The target was a SecDF P1 head subdomain-containing protein from Burkholderia ubonensis, possibly just one domain of it. Its site offered an exposed strand edge, a neighboring helix with hydrophobic side chains, and the loops around them.

The target sequence: MSLRWAALFCACGLSTTVFAEPALFQLNSSCDFSDISLRIYKDGPYNSVTQEIPVSLYVTLTPDAQARMTEVTSRNLKKEIALVIDGKQIRVITVQEVIHNSNLQIPLNHRDVYDLLPKLLVKKEVGACSSR

The starting design, an 87-residue minibinder: EEEEEEEEEERFQQLLANAVYGFLEQARNYGYSFLLELKISREGDSTTYILRLYYRKDPDDDELDYKAITLTARLDGGGVLVEVRVQ

Computed backbone of the complex, before any changes:
């Protein structure tokens, strides 16, 4: 007496449809930013219930993070890269030039503020960055 | 220092987060122009937080009448040091 299972096969259509995904550029706010400035600007009366008030995140990259930014942008010139901060994909950007500057301005929506701000405020654990 | 200092730091960090969240929620209700800035600087074991609010009461005034409220705090293992400055 034996049970034979017809192999349950998800017909995995052979996935050759993904050719070029954006390269990921990952940043850890505790390790890769030496200075952080979150700015919320409202100019005059603002009464639109559908338009979020602008928020920008200004960061200064550490030398090691800046070097990684230069490398990633040089390898992906005229291509898209995905910016990921603390595990959250913030946006996909098209690289128009190699970035040598350590200062970045990153527009955030309000959800990004709720997701990132607690992580931006916390001190890093001792030794956490050395494993990078 | 231990546990009490960690709890004090966490409470202060939550206070800063809540201040930012409160401004996001209330910003459209004010008629003023404003700029809220939260700065975080890390150097060694020390972290400095600066919360600044700039605002203009009369958008039609040619003269700049912004006022700044600055909260500066430093966390450095010895506790939280807070300084408040009003322009």
């Amino acid at each position: 007496m034996s049970l034979r299972w017809a192999a349950l096969f998800c017909a995995c259509g052979l996935s050759t449809t993904v050719f070029a995904e954006p390269a990921l550029f990952q940043l850890n706010s505790s390790c890769d930013f030496s200075d952080i400035s979150l700015r919320i600007y409202k100019d005059g009366p603002y009464n639109s219930v559908t338009q979020e008030i602008p928020v920008s995140l200004y960061v200064t990259l550490t030398p090691d993070a800046q070097a990684r930014m230069t490398e990633v942008t040089s390898r992906n010139l005229k291509k898209e890269i995905a910016l990921v901060i603390d595990g959250k994909q913030i946006r996909v950007i098209t690289v128009q030039e190699v970035i040598h500057n350590s200062n970045l301005q990153i527009p955030l929506n309000h959800r990004d503020v709720y997701d990132l701000l607690p992580k931006l405020l916390v001190k890093k654990e001792v030794g956490a960055c050395s494993s990078r | 220092e231990e546990e009490e200092e960690e709890e004090e730091e966490e409470r202060f960090q939550q206070l800063l987060a809540n201040a930012v969240y409160g401004f996001l929620e209330q910003a459209r209700n004010y008629g003023y122009s404003f700029l809220l800035e939260l700065k975080i600087s890390r150097e060694g074991d020390s972290t400095t937080y600066i919360l600044r609010l700039y605002y203009r009461k009369d958008p039609d005034d040619d003269e700049l009448d912004y006022k700044a409220i600055t909260l500066t705090a430093r966390l450095d293992g010895g506790g939280v040091l807070v300084e408040v400055r009003v322009q």

All structures and binding changes described here were predicted by computer, with nothing measured in the lab.

The binder's first strand paired with the target's, from Ser34 to Lys42, while its first helix lay against target Tyr114, Leu117 and Leu121. Each trial made substitutions in the best binder so far, the incumbent.

The first trial put tyrosine in place of Glu25 and histidine in place of Ser41, which had hydrogen-bonded to target Tyr114 and Asp35, respectively. The modelled complex appeared about as stable as the incumbent's, and the starting design stayed. Histidine kept the Asp35 bond, while tyrosine found no steady partner, suggesting that the Tyr114 bond was dispensable.

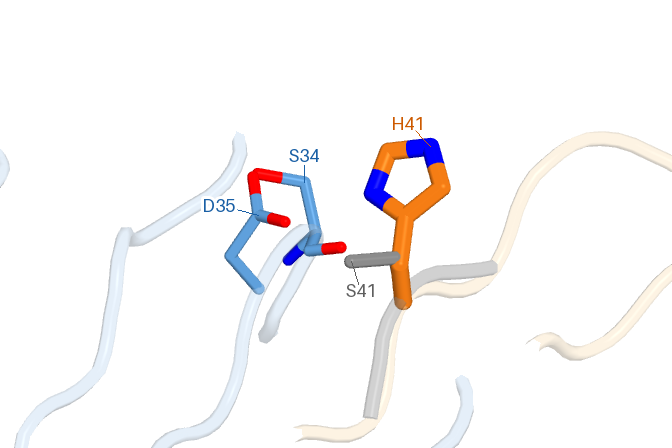
Histidine in place of Ser41 near target Ser34 and Asp35, with the old side chain gray, the new one orange and target residues blue. Throughout, dashed lines are the polar contacts of just the one model drawn; some don't hold up in repeat predictions, and the text doesn't count them.

The second trial put aspartate in place of Glu25, Tyr114's partner, and tyrosine in place of Leu38, whose backbone paired with the target's own Leu38. Predicted affinity fell sharply. Both hydrogen-bonding contacts survived, so they did not explain the loss; perhaps the ring was too bulky beside the target's leucines.

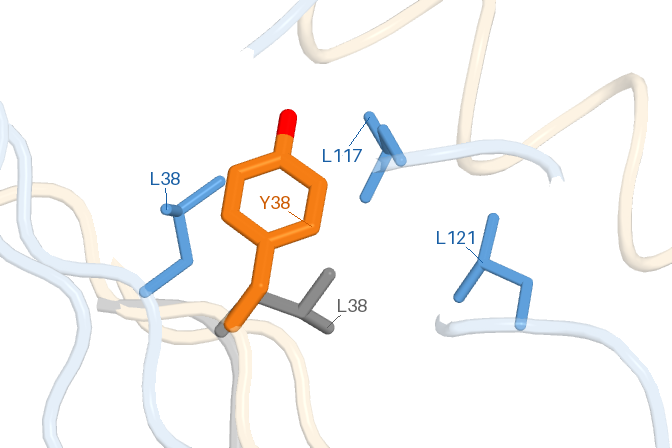
Tyrosine in place of binder Leu38, with target Leu38, Leu117 and Leu121.

Next came aspartate in place of Ala27, which grazed target Lys42 and Ile53, and phenylalanine in place of Arg28, which bonded to the backbone at target Ser48 and Gln51. The binder's computed hold was essentially unchanged, and the incumbent stayed. Neither newcomer made steady contact, so this end of the helix seemed to contribute little in that design.

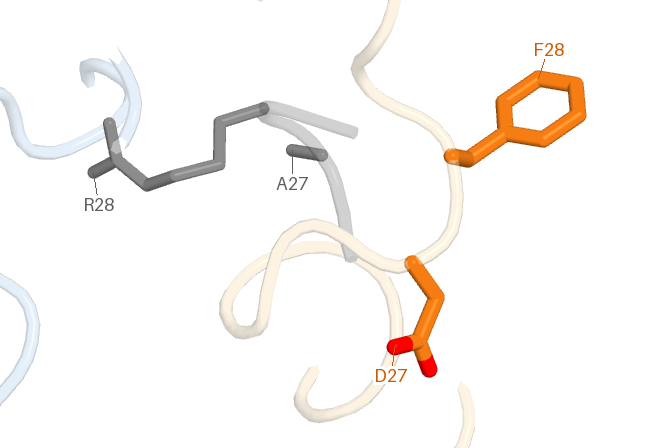
Aspartate in place of Ala27 and phenylalanine in place of Arg28, with no target residue near enough to draw.

The fourth trial put phenylalanine in place of Leu24, proline in place of Ser33 and arginine in place of Lys39. The leucine had nestled against target Ile40, His110 and Val113, the serine had bonded to Asp43 and Gly44, and the lysine had brushed Ile36 and Ser37. The predicted effect was neutral, and nothing was kept. Phenylalanine also reached target Val55 and Tyr114, and arginine formed a salt bridge with Asp35, but lost hydrogen bonds at binder positions 28, 30 and 33 may have offset those gains.

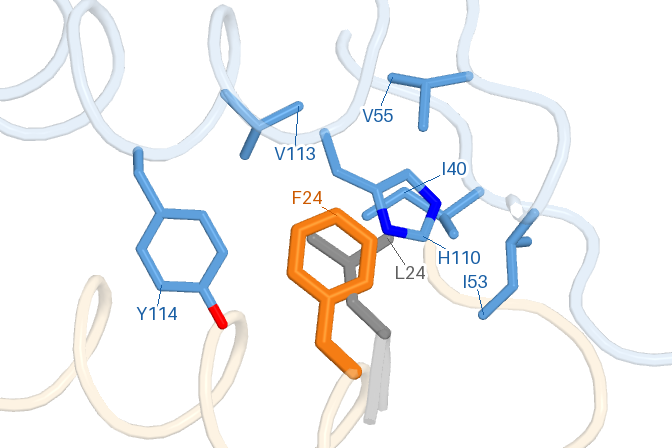
Phenylalanine in place of Leu24, among target Ile40, Val55, His110, Val113 and Tyr114.

The fifth trial combined arginine in place of Lys39, isoleucine in place of Ser41 and threonine in place of Val82. Of the old residues, only the serine had a firm contact, with target Asp35. Predicted binding improved, and this became the incumbent. Arginine bridged to Asp35, isoleucine only skimmed it and Ser34, and threonine made no steady contact. Exchanging a hydrogen bond for a charge pair plausibly helped, though no substitution was tested alone.

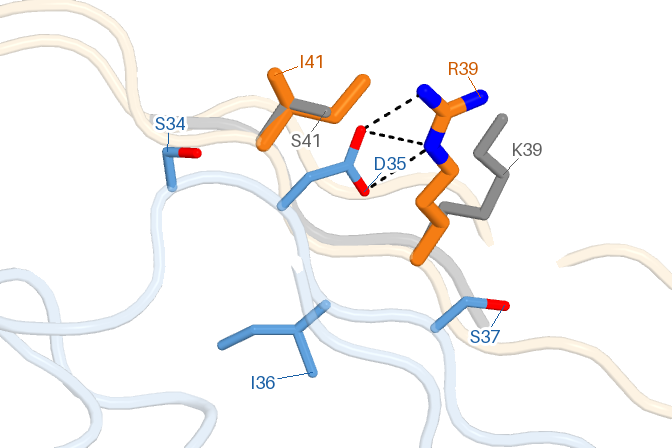
Arginine in place of Lys39 and isoleucine in place of Ser41, along target Ser34 to Ser37.

The sixth trial put arginine in place of Glu37, glutamate in place of Arg42 and isoleucine in place of Tyr49. Glu37 had engaged target Ser37 and Arg39, Arg42 had bonded to the backbone at several residues including Leu120 and Val122, and Tyr49 had gripped Leu121. The modelled complex appeared far less stable, with no reliable pose. Arginine would face a like charge in target Arg39, and neither of the other new side chains could donate the old hydrogen bonds, so any of the three could have contributed.

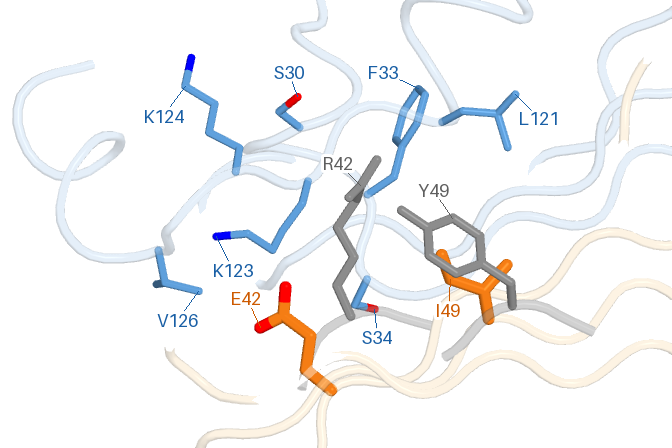
Glutamate in place of Arg42 and isoleucine in place of Tyr49, near target Ser34, Leu121 and Lys123.

The seventh trial put proline in place of Gly31 and alanine in place of Ser33, loop residues with no steady target contact in the incumbent. The pair was predicted to enhance affinity, and was carried forward. Both new residues, along with binder Tyr30, made backbone hydrogen bonds to target Lys42. Proline restricts backbone motion, so the loop may have been steadied in a suitable shape.

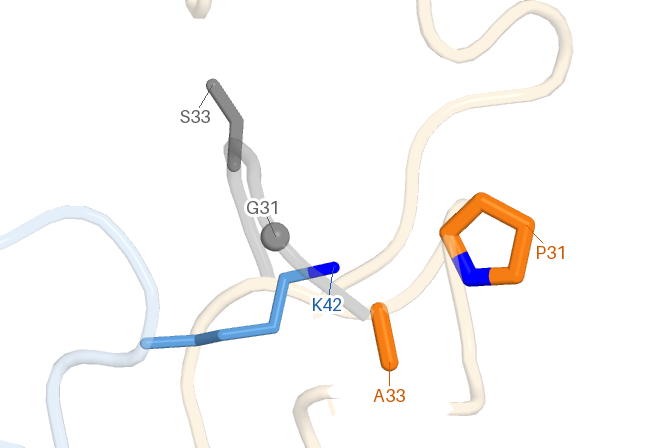
Proline in place of Gly31 and alanine in place of Ser33, beside target Lys42.

Then came tyrosine in place of Glu25, still bonded to target Tyr114, and valine in place of Leu36, backbone-paired with target Ile40. The computed hold loosened. Tyrosine again lacked a partner, while valine kept the pairing and packed against Ile40. Since this tyrosine had been tolerated earlier, the shorter valine was the likelier cause, perhaps by shifting the nearby helix.

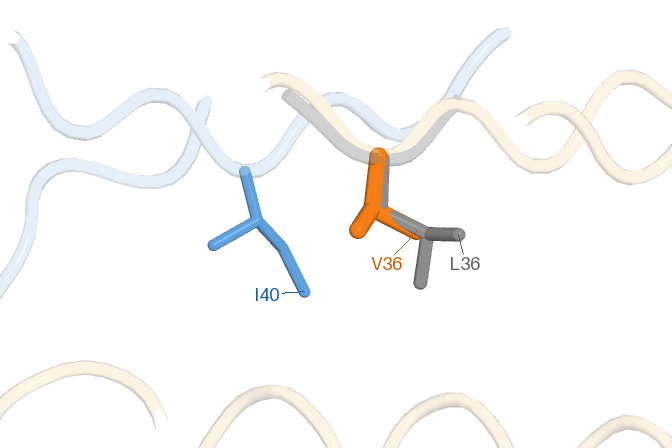
Valine in place of Leu36, beside target Ile40.

The ninth trial put glutamate in place of Ala27, now resting on target Lys42, and lysine in place of the strand-pairing Leu38. The prediction was strongly unfavorable, and no dependable pose emerged. A charge at position 38 would probably be costly to bury among the target's leucines.

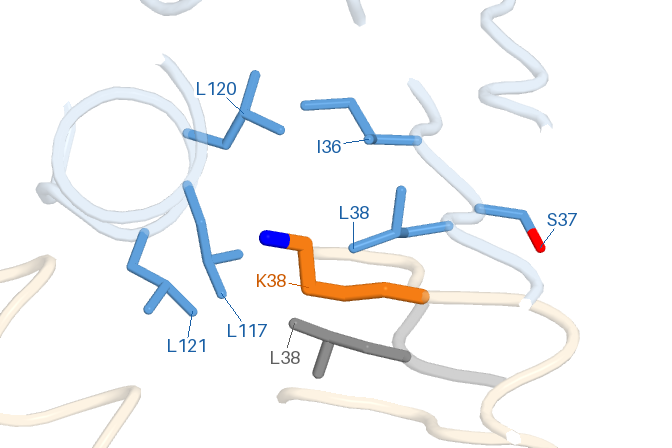
Lysine in place of binder Leu38, near target Ile36, Leu38, Leu117, Leu120 and Leu121.

The tenth trial put phenylalanine in place of Arg28, which touched target Tyr46 and Gln51, and leucine in place of Arg39, the partner of target Asp35. Predicted binding declined. The ring settled against target Ile40, Ile53, Val55, His110 and Tyr114, but leucine could not form the salt bridge. The added packing apparently did not repay the lost polar contacts.

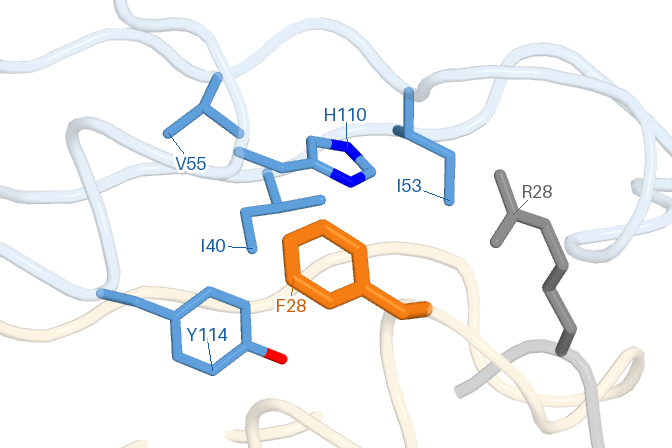
Phenylalanine in place of Arg28, among target Ile40, Ile53, Val55, His110 and Tyr114.

The eleventh trial put glutamine in place of Glu37, salt-bridged to target Arg39, and valine in place of Leu38 in the paired strand. The modelled complex appeared much less stable. Glutamine kept the bond to target Ser37 but lost the charge pair. Valine kept the backbone pairing, yet binder Ala17 lost touch with target Leu117, hinting at disturbed hydrophobic packing.

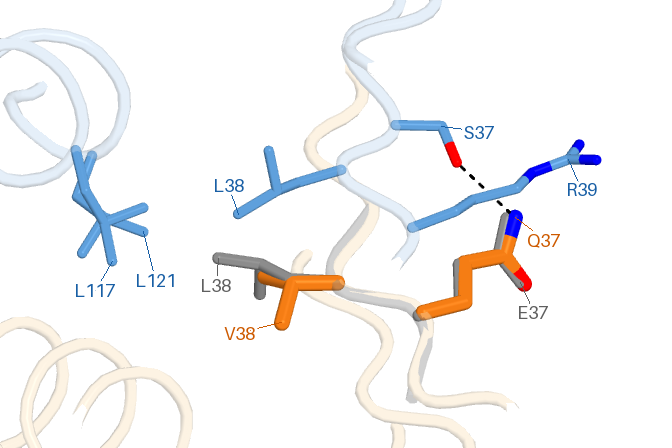
Glutamine in place of Glu37 and valine in place of Leu38, with target Ser37, Leu38, Arg39, Leu117 and Leu121.

Next were lysine in place of Arg28, which reached target Tyr46 and Gln51, and serine in place of the backbone-paired Leu38. These were predicted to reduce affinity greatly. Lysine merely grazed target Ser48 and Ile53. Serine retained the pairing, but Ala17 again left target Leu117, as might happen if a small side chain underfilled the interface.

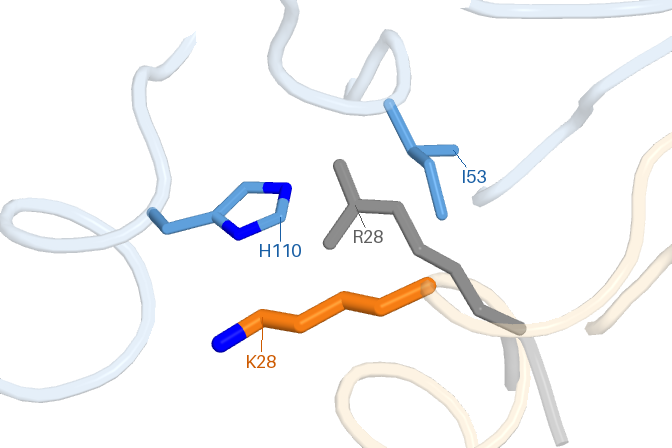
Lysine in place of Arg28, near target Ile53 and His110.

The thirteenth trial put leucine in place of Tyr30, whose backbone bonded to target Lys42, and lysine in place of Arg56, salt-bridged to target Asp43. The computed hold weakened. Leucine preserved the backbone bond, but lysine made no steady contact, suggesting that arginine's reach mattered as well as its charge.

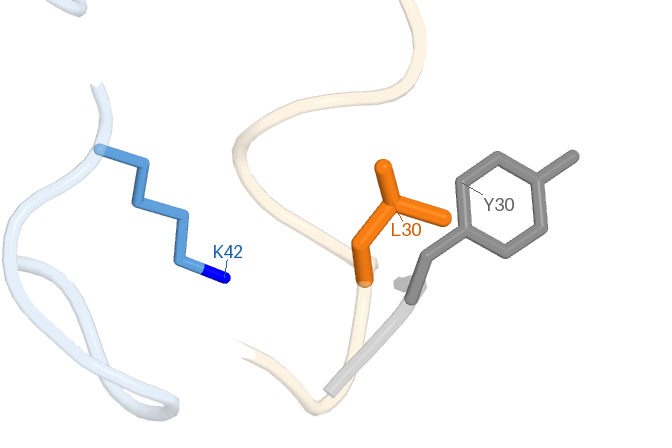
Leucine in place of Tyr30, beside target Lys42.

The fourteenth trial put alanine in place of Glu9, asparagine in place of Glu25 and aspartate in place of Leu38. The old residues had, respectively, brushed target Lys123, bonded to Tyr114 and paired with its Leu38. The predicted effect was severely unfavorable, leaving no trustworthy pose. As with lysine, a buried charge at position 38 was the chief suspect.

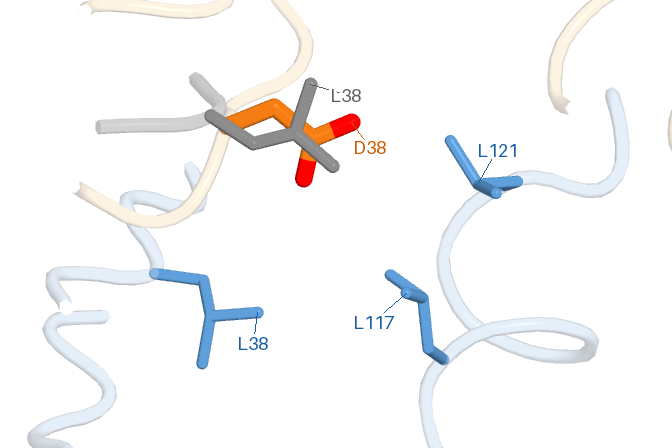
Aspartate in place of binder Leu38, with target Leu38, Leu117 and Leu121.

The fifteenth trial put aspartate in place of Glu25, tyrosine in place of Arg28 and glutamate in place of Arg39, whose target partners had been Tyr114, Tyr46 and Gln51, and Asp35, in that order. Predicted binding declined steeply. Aspartate kept the Tyr114 bond, but the other two made only glancing contacts. Glutamate lost the salt bridge and may have been repelled by Asp35.

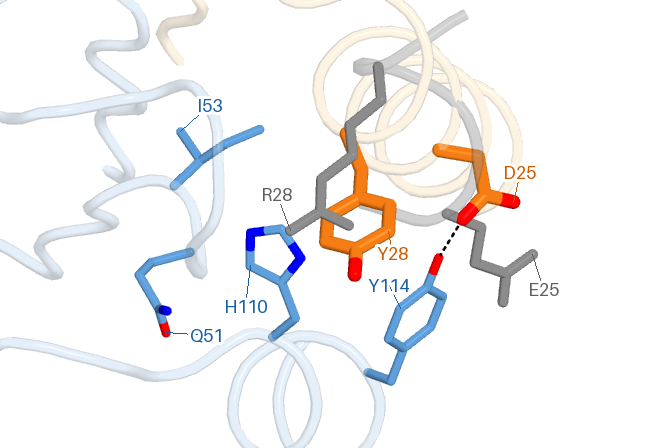
Tyrosine in place of Arg28 and aspartate in place of Glu25, near target Gln51, Ile53, His110 and Tyr114.

The sixteenth trial put tyrosine in place of Phe23, glutamate in place of Ala33 and histidine in place of Arg39, which had contacted target Ile40, Lys42 and Asp35, respectively. The modelled complex appeared less stable. Tyrosine lost the Ile40 contact, and histidine offered Asp35 a hydrogen bond instead of a salt bridge. Glutamate bonded to target Tyr41 but sat close to Asp43, probably at an electrostatic cost.

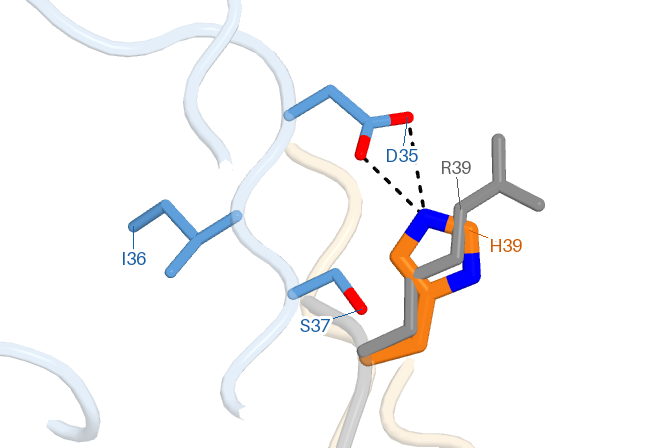
Histidine in place of Arg39, with target Asp35, Ile36 and Ser37.

The best design overall came from the seventh trial. It carried Pro31, Ala33, Arg39, Ile41 and Thr82, had a confidently modelled interface, and was predicted to bind better than the start.

Its sequence: EEEEEEEEEERFQQLLANAVYGFLEQARNYPYAFLLELRIIREGDSTTYILRLYYRKDPDDDELDYKAITLTARLDGGGVLTEVRVQ

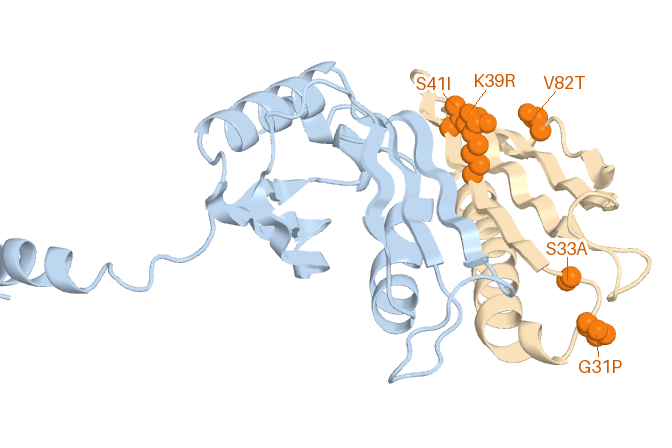
The whole final complex, with the target pale blue, the binder pale orange and the side chains that differ from the start as orange spheres.

For this target, the predictions favored a paired strand backed by hydrophobic packing. Binder positions 34, 36, 38, 40 and 42 supplied the backbone bonds, while Leu16, Ala17, Val20, Tyr21, Phe23, Leu24, Ile40 and Tyr49 covered the target's nonpolar face. Leucine looked best at 38, since every variant with a larger, smaller or charged residue there fared far worse, although each carried other substitutions too.

Around that core, the predictions favored complementary charges: binder Glu37 opposite target Arg39, binder Arg39 opposite Asp35, and binder Arg56 opposite Asp43. They also favored keeping Arg42 and Tyr49 for bonds to the target's backbone, and Pro31 with Ala33 beside target Lys42. They argued against burying charge, placing acids near Asp35 or Asp43, and trading salt bridges for extra packing at the end of the helix.